Q: The target is a T9SS type A sorting domain-containing protein from a Bacteroidales bacterium, and the binder is an antibody Fv.

Target sequence: MTLETIVSYAQIPPVCGNNAFQGVDKSKCIVRVALSKVDAYKAADTWGEFVNIQGDEALSIDGLHEESSKVDIYNLQGRLLYPKADIEEVKDALPKGVYLLRQGQRTIKVAF

Starting design: VH: QVQLVQSGGGLVKPGGSLRLSCAASGFTISDDSMSWIRQAPGKGLEWVSDIYAVGGGTEYADFVKGRLTISRDNVKNSMYLHMNSLRVEDTAVYYCARITILDSVWGQGTLVTVSA VL: EIVMTQSPGTLSLSPGETATLSCRASQMIDDLFFAWYQQRRGQAPRLLIYGASTRATDTPDRFRGSGSGTDFILTISRLEPEDFAVYYCQYQESSSLTFGQGTKLEIK

A model of the two together, with the target as the first chain:
């Protein structure tokens, strides 16, 4: 089950409202952030509630394949919002929050 | 309570047209991608078409492209399948559905019979 | 395109027995988007298992999904009369939904 992973590329943990992670089981979900930012996320208000915050050197915006910029974007309730979307075209239309991005056989959760 | 209620359908001759309706309650239909799925008598499930939550983009199975059009009326909270140039092999029960990763909601099904 | 192939086509068992249903994908897929559906006679399909192994709401514990990648199994323990139905595997792609051809589970 891959719904248990969130990736944040933000250098500063985003300020999140109480409902930002509605539907996410924080005791099972793995939050992957840049290795240097793990302590910041553990200390952050809402983010610090996640039991499993891990550093990952491979996690960057480059983790999405550049030449195929199309991704499927789901909300965390598993609803498909944008099929085959260009992130640069849709990111400003997305409310701030956490989303599931799918590209080929790779699926990650991304905070915007 | 989340629900999809279907209407329309019936008997039509080859080359004819029908419009199937799917009314949503308990959720806002524009917030979700919606699907049509059909099942010929005694056969399996076959995806027909999707309409997406944002932008209203659509996709169709290869066998129905050019003949069927999916649409949505957000004021009526309803989805439609506009069927044209119908063939005998289009005879099936047609379901509307909201299919997500974690859940699905299905209408009760609407029979379309295409018979010479 | 990904083709989902189910086996067996028909499985004849008695209540109380254990059913094992297989679904094979034509290429490696992401388990998160793999699901099992049940369709009883005269009814719309019902989601049983999502993410290959997670039971949907109201799915009894006797239904268990397993497998990954290309080979997926639905196991139904201690069959009840209402379990005799048709079962479909399903995979969600960005531009389509694919169903297997179904396995009919019937009373022996």
């Amino acid at each position: 089950m891959t719904l248990e992973t969130i990736v944040s590329y933000a250098q500063i943990p985003p300020v999140c409202g109480n409902n930002a992670f509605q539907g996410v089981d924080k005791s099972k979900c793995i939050v992957r952030v840049a290795l240097s930012k793990v302590d910041a996320y553990k200390a952050a208000d809402t983010w610090g509630e996640f039991v499993n915050i891990q550093g990952d050197e491979a996690l960057s915006i480059d983790g999405l394949h550049e030449e195929s910029s199309k991704v499927d974007i789901y909300n965390l309730q598993g609803r498909l919002l944008y099929p085959k979307a260009d992130i640069e075209e849709v990111k400003d239309a997305l409310p701030k929050g956490v989303y599931l991005l799918r590209q080929g056989q790779r699926t990650i959760k991304v905070a915007f | 309570q989340v629900q999809l209620v279907q209407s329309g359908g019936g008997l039509v001759k080859p080359g004819g047209s029908l419009r199937l309706s799917c009314a949503a309650s308990g959720f806002t239909i524009s917030d979700d991608s919606m699907s049509w799925i059909r099942q010929a008598p005694g056969k399996g499930l076959e995806w027909v078409s999707d309409i997406y939550a944002v932008g209203g983009g659509t996709e169709y199975a290869d066998f129905v492209k050019g003949r069927l059009t999916i649409s949505r009326d957000n004021v009526k909270n309803s989805m439609y399948l506009h069927m044209n140039s119908l063939r005998v092999e289009d005879t099936a029960v047609y379901y509307c559905a909201r299919i997500t990763i974690l859940d699905s909601v299905w209408g009760q099904g609407t029979l379309v019979t295409v018979s010479a | 395109e990904i083709v989902m192939t189910q086996s067996p086509g028909t499985l004849s068992l008695s209540p109380g027995e254990t059913a094992t249903l297989s679904c094979r994908a034509s290429q490696m897929i992401d388990d998160l988007f793999f699901a099992w559906y049940q369709q009883r006679r005269g009814q719309a399909p019902r989601l049983l298992i999502y993410g290959a192994s997670t039971r949907a709401t109201d799915t009894p514990d006797r239904f268990r999904g397993s497998g990954s990648g290309t080979d997926f199994i639905l196991t139904i323990s201690r069959l009840e009369p209402e379990d005799f139905a048709v079962y479909y595997c399903q995979y969600q792609e960005s531009s389509s939904l694919t169903f297997g051809q179904g396995t009919k589970l019937e009373i022996k």

How does this design sit on the target?

A: The predictions give it no reliable position. All structures and binding effects here come from computation, not experiment. Antibody residues are marked VH or VL, and numbering runs sequentially along each chain.

Q: The first trial pairs VH T100->L in CDR-H3 with VL D30->N in CDR-L1. What happens?

A: Predicted binding stays about the same. One mutation adds hydrophobic bulk and the other removes a negative charge, but the antibody still has no settled position.

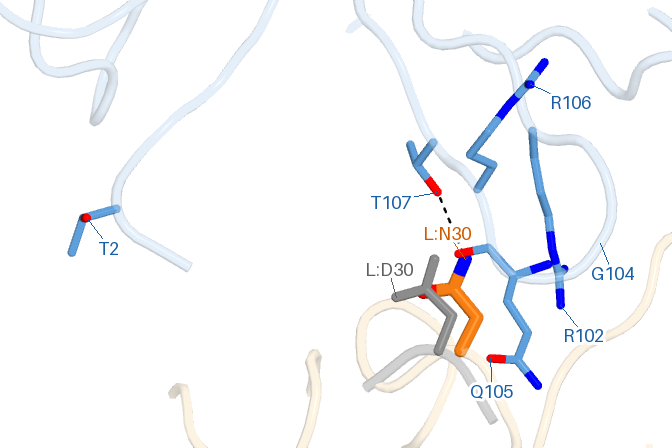
VL D30->N near target R102, Q105 and T107, with the old side chain gray, the new one orange and target residues blue. The close-ups each come from a single predicted structure, whose polar contacts are dashed; the text follows the consensus of the predictions, so the two can differ.

Q: What about VH D32->L in CDR-H1 with VL L32->F in CDR-L1?

A: This design is predicted to bind worse. It trades an acid for a greasy side chain and enlarges another, but without dependable contacts the cause is unclear.

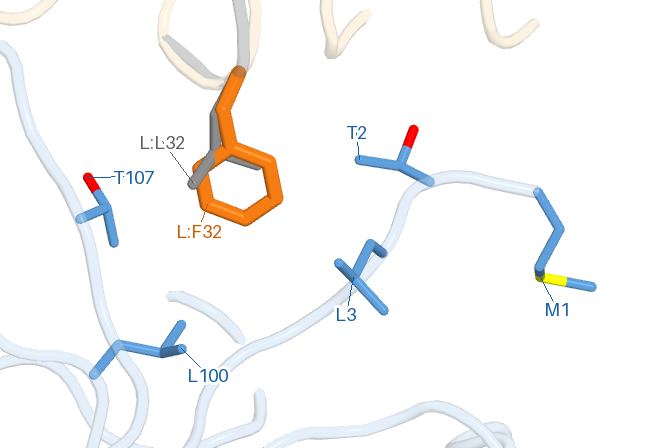
VL L32->F with target L3, L100 and T107.

Q: And VH I101->N with VH L102->T, both in CDR-H3?

A: Little changes in predicted binding. Making these hydrophobic neighbors polar leaves the placement as uncertain as before.

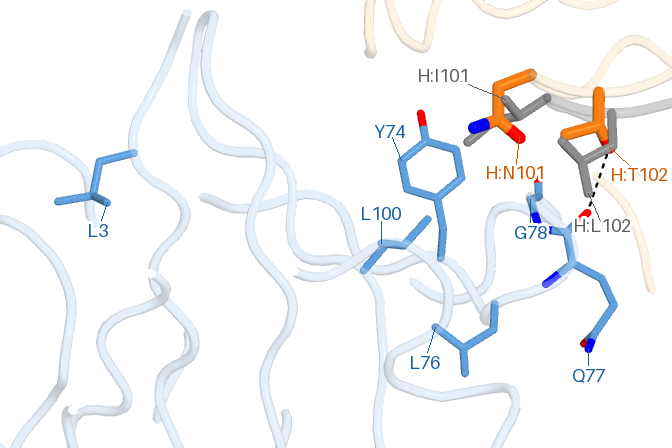
VH I101->N and VH L102->T with target Y74, L76, Q77 and G78.

Q: How does VL M28->S in CDR-L1 fare with VL S95->Q in CDR-L3?

A: The pair is predicted to bind about as well as the start. Neither the small hydroxyl side chain nor the longer amide finds an identifiable partner.

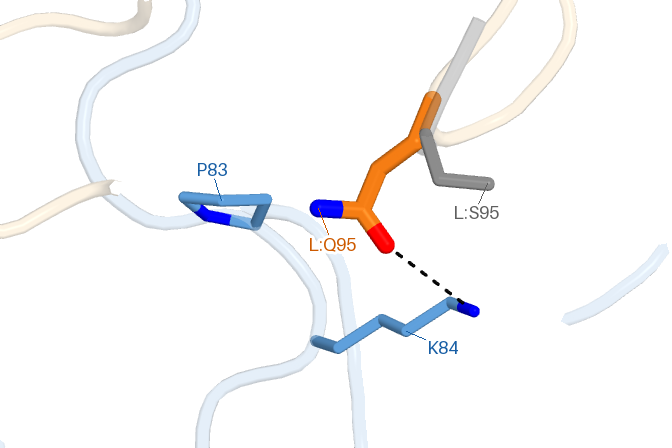
VL S95->Q with target P83 and K84.

Q: What does VH V54->T do in CDR-H2?

A: It makes no real difference to predicted binding. Threonine keeps valine's branched shape while adding a hydroxyl, and the docking remains unresolved.

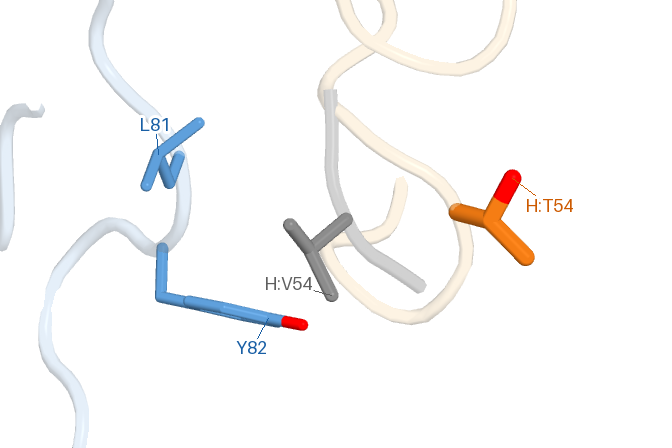
VH V54->T with target L81 and Y82.

Q: Next come VL E93->Q and VL S95->N in CDR-L3. What is the result?

A: Predicted binding is worse. Amides replace an acid and a hydroxyl, but neither design docks clearly enough for contacts to explain the drop.

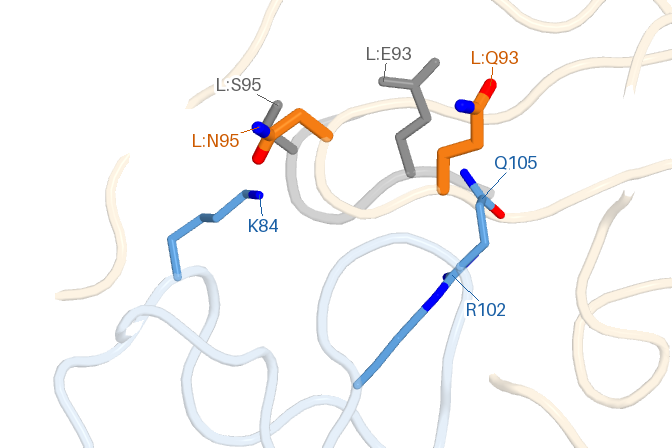
VL E93->Q and VL S95->N with target K84, R102 and Q105.

Q: What about VL D30->E with VL E93->I?

A: The prediction is for about the same binding, although a defined arrangement now appears. VL E30 forms a salt bridge with target R102, rests against Q105 and R106, and hydrogen-bonds to T107, including its backbone. VL I93 just grazes target R102. Plausible contacts need not bring a predicted gain, and these mutations are not kept.

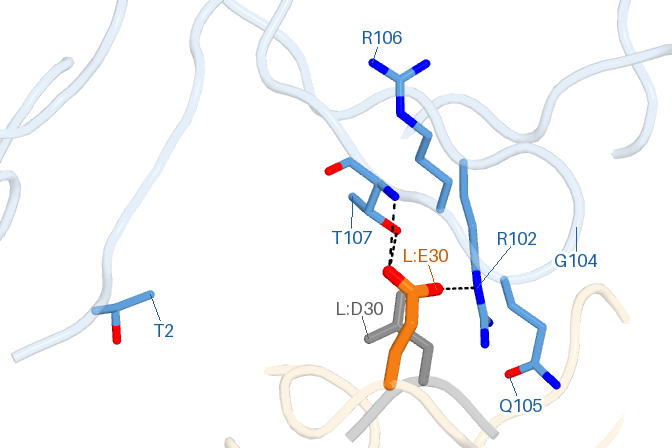
VL D30->E with target R102, Q105, R106 and T107.

Q: And VH Y52->L in CDR-H2 with VL D30->G?

A: Predicted binding is essentially unchanged. Removing an aromatic ring and an acidic side chain gives no trustworthy placement, so the start remains the best design so far.

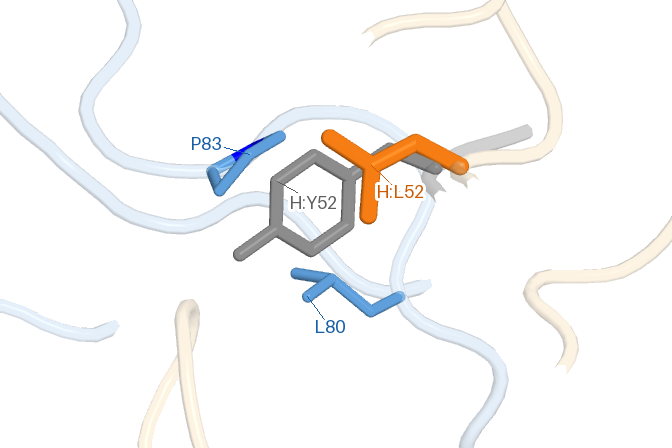
VH Y52->L with target L80 and P83.

Q: What happens with VH T100->A and VL D30->N?

A: This design is predicted to bind better, and it takes a defined position. VH A100 lies against target R79. VL N30, whose amide can both donate and accept hydrogen bonds, bonds to target T107 and the backbone of Q105. It also rests on Q105 and bonds to it through its own backbone.

The first trial had the same asparagine but leucine at VH 100, which suggests that the space beside target R79 suits a small side chain. Whether alanine would suffice alone is untested. Both mutations are carried forward.

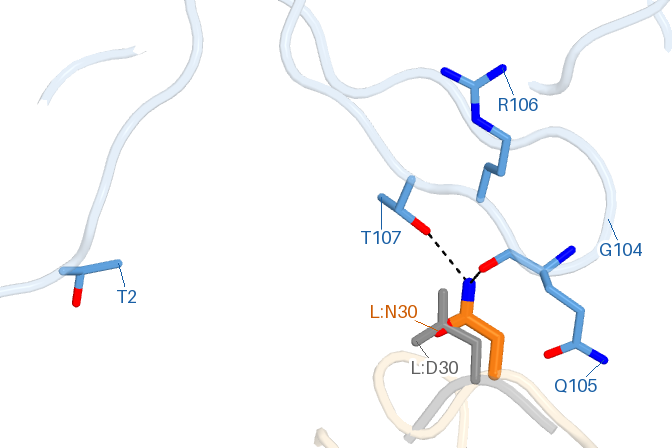
VL D30->N with target G104, Q105, R106 and T107.

Q: On that design, what do VL F33->L in CDR-L1 and VL Y91->P in CDR-L3 do?

A: The result is predicted to bind far worse, and the defined position is lost. VL F33 lies against target Y74 and R102, while VL Y91 hydrogen-bonds to R102. Leucine lacks the flat ring, and proline cannot make that bond and constrains the backbone. Either or both could be responsible.

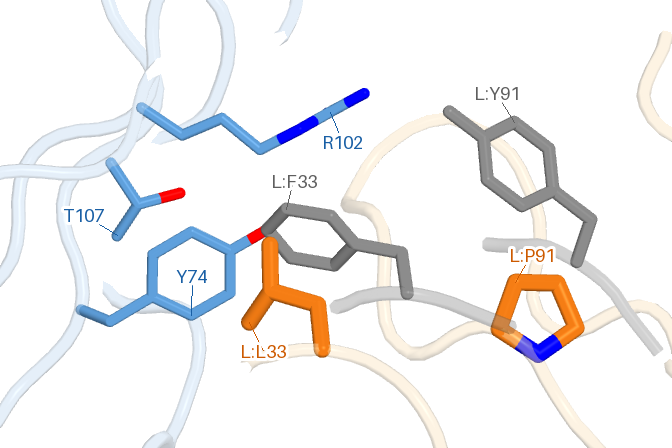
VL F33->L and VL Y91->P with target Y74, R102 and T107.

Q: How about VH D32->E?

A: Predicted binding holds level. Both acids lie along target R79 and form a salt bridge with it, so the extra length seems tolerated. VH A53 gains contact with target L81, while VL L32 loses contact with target T107. The mutation is not kept.

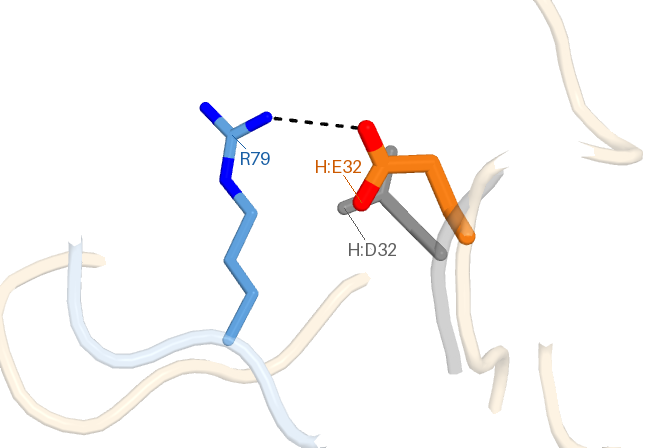
VH D32->E with target R79.

Q: What does VH Y52->I do?

A: It is predicted to improve binding. Tyrosine touches target L80 and P83, whereas isoleucine touches only P83. Elsewhere, VL N30 gains a hydrogen bond to the backbone of target G104. A nonpolar side chain suits the proline ring and may let the Fv settle differently, though the local contacts alone do not explain the gain. This becomes the best design so far.

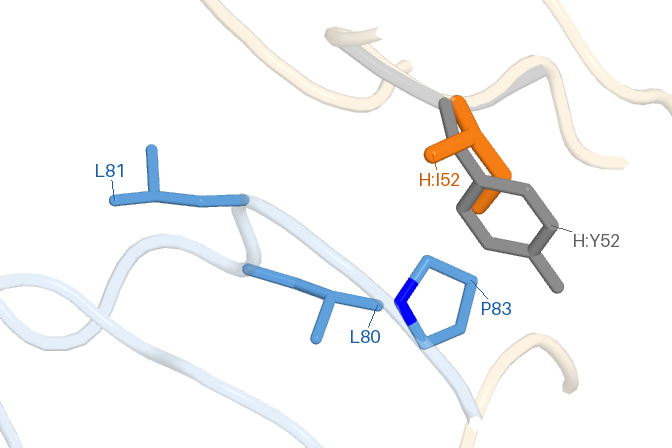
VH Y52->I with target L80, L81 and P83.

Q: What about VH S33->V in CDR-H1 with VL S94->Y in CDR-L3?

A: Binding is predicted to be far worse, with no reliable docking left. VH S33 hydrogen-bonds to the backbone of target L80, and VL S94 hydrogen-bonds to target D72 while touching K84. Valine has no hydroxyl, and tyrosine holds its own much farther out. Lost bonds or crowding could explain the result, but the trial cannot separate the two sites.

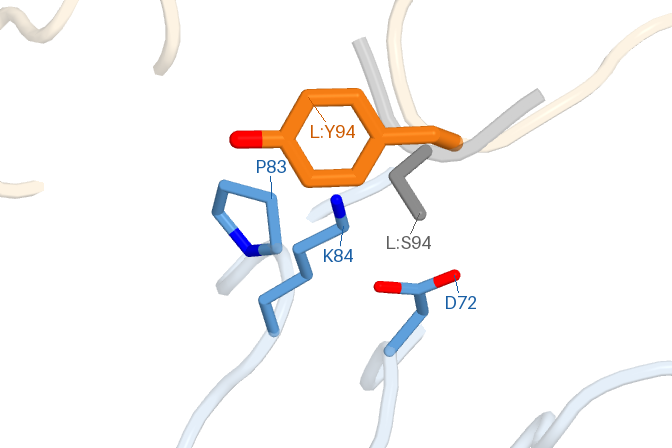
VL S94->Y with target D72, P83 and K84.

Q: And VH I52->F?

A: The two are predicted to bind about equally. Phenylalanine reaches target L80 as well as P83, and VH A53 gains contact with target L81 and Y82, including a backbone bond to L81. In exchange, VH V54 leaves target Y82, and VL N30 loses backbone-mediated bonds to target G104 and Q105. Since a ring is tolerated, tyrosine's drawback may be its hydroxyl more than its size. Isoleucine stays.

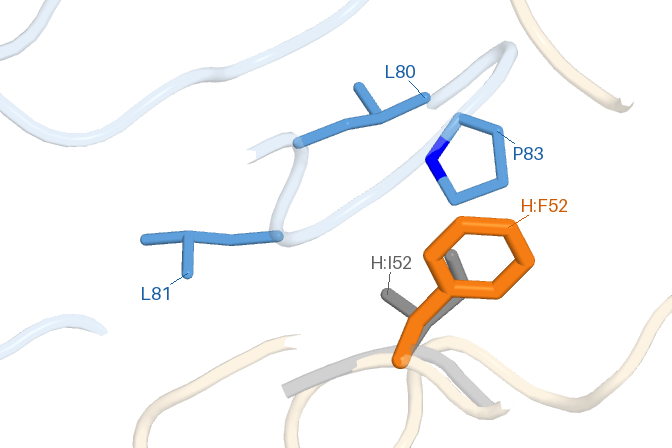
VH I52->F with target L80, L81 and P83, the old binder laid onto the new pose.

Q: What comes of VH D32->N?

A: There is no appreciable change in predicted binding. A hydrogen bond to target R79 replaces the salt bridge and close packing, so a neutral polar partner seems adequate here. The design keeps aspartate.

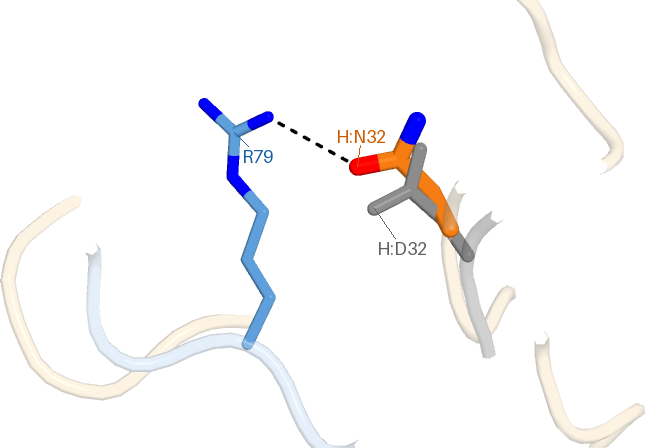
VH D32->N with target R79.

Q: How do VL M28->Y in CDR-L1 and VL Q92->K in CDR-L3 fare?

A: They are predicted to make binding far worse, and the placement becomes uncertain. Both original residues hydrogen-bond through their backbones, VL M28 to target Q105 and VL Q92 to target R102. A bulky ring might shift its loop, or lysine might be repelled by the arginine, but those backbone contacts do not reveal the cause.

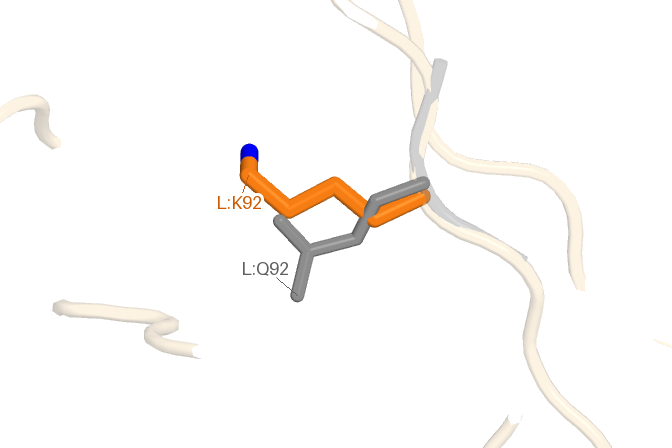
VL Q92->K, with no target residue close enough to be drawn.

Q: What about VH I101->L with VL N30->S?

A: This pair is predicted to bind worse. Like isoleucine, VH L101 sits against target Y74 and G78 and makes a backbone bond with G78. VL S30 keeps only the bond from its backbone to target Q105, losing the packing there and the bonds to G104 and T107. The shorter reach of serine is the likelier cause, although neither mutation is tested alone.

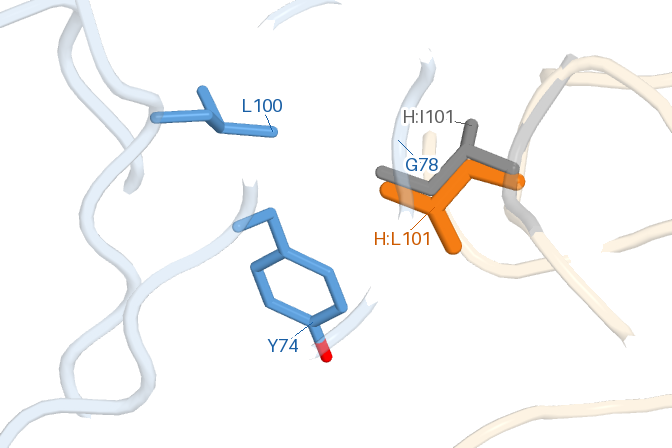
VH I101->L with target Y74, G78 and L100, the old binder laid onto the new pose.

Q: What happens with VH D32->E and VH L102->Y?

A: This design is predicted to bind far better. VH E32 keeps the salt bridge and packing with target R79. Where leucine only brushes target L76, Q77 and G78, VH Y102 settles against Q77 and G78. Glycine has no side chain, so it can leave backbone exposed for a flat ring to cover. VH A53 also gains contact with target L81, VH V54 forms a backbone bond with that residue, and VL S95 meets target P83.

VH D32->E alone made little difference on an earlier design, so tyrosine probably supplies most of the gain, though the two may cooperate. Both are kept.

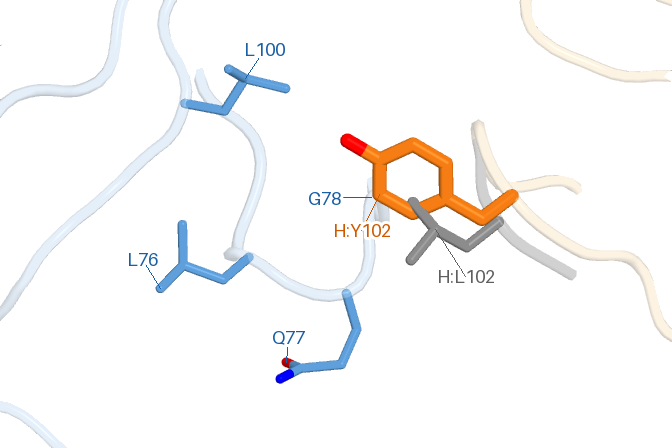
VH L102->Y with target L76, Q77, G78 and L100.

Q: Which design is best overall?

A: That last one, which has a confidently modelled interface and is predicted to bind far better than the start. It carries VH D32->E, VH Y52->I, VH T100->A, VH L102->Y and VL D30->N.

Final design: VH: QVQLVQSGGGLVKPGGSLRLSCAASGFTISDESMSWIRQAPGKGLEWVSDIIAVGGGTEYADFVKGRLTISRDNVKNSMYLHMNSLRVEDTAVYYCARIAIYDSVWGQGTLVTVSA VL: EIVMTQSPGTLSLSPGETATLSCRASQMINDLFFAWYQQRRGQAPRLLIYGASTRATDTPDRFRGSGSGTDFILTISRLEPEDFAVYYCQYQESSSLTFGQGTKLEIK

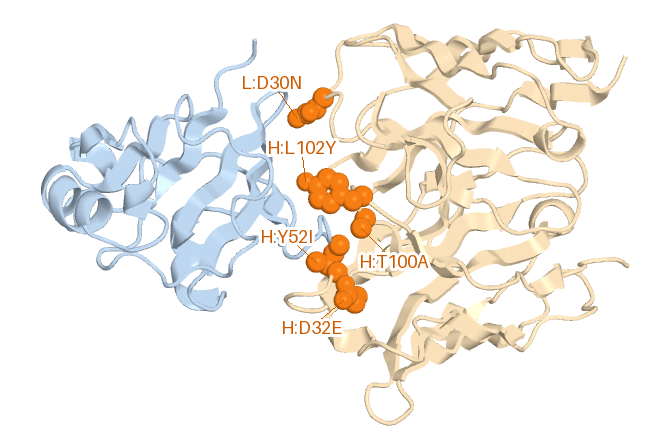
The whole final complex, with the target pale blue, the binder pale orange and side chains that differ from the start as orange spheres.

Q: What does this target want from a binder?

A: The predictions favor a VH that follows the target loop from Q77 to P83. That means tyrosine at VH 102 over target Q77 and G78, isoleucine at VH 101 against target Y74, and a small residue at VH 100 beside target R79. That arginine accepts an acid or asparagine at VH 32, and an acid may help offset the nearby positive charge of VH R98. Isoleucine or phenylalanine at VH 52 suits target P83, while VH S33 and VH V54 bond to the target backbone at L80 and L81.

In VL, they favor asparagine at position 30 to reach target G104, Q105 and T107. They also favor keeping VL F33 and VL Y91 around target R102, VL S94 beside target D72, and VL M28 and VL Q92 with their backbone bonds.

The changes to avoid are leucine at VH 100, stripping the VL aromatics, replacing the hydrogen-bonding serines with larger residues, shortening VL N30, and putting a ring at VL 28 with a positive charge at VL 92. Most of these warnings come from paired mutations, so they are firmer for the combinations than for any single residue.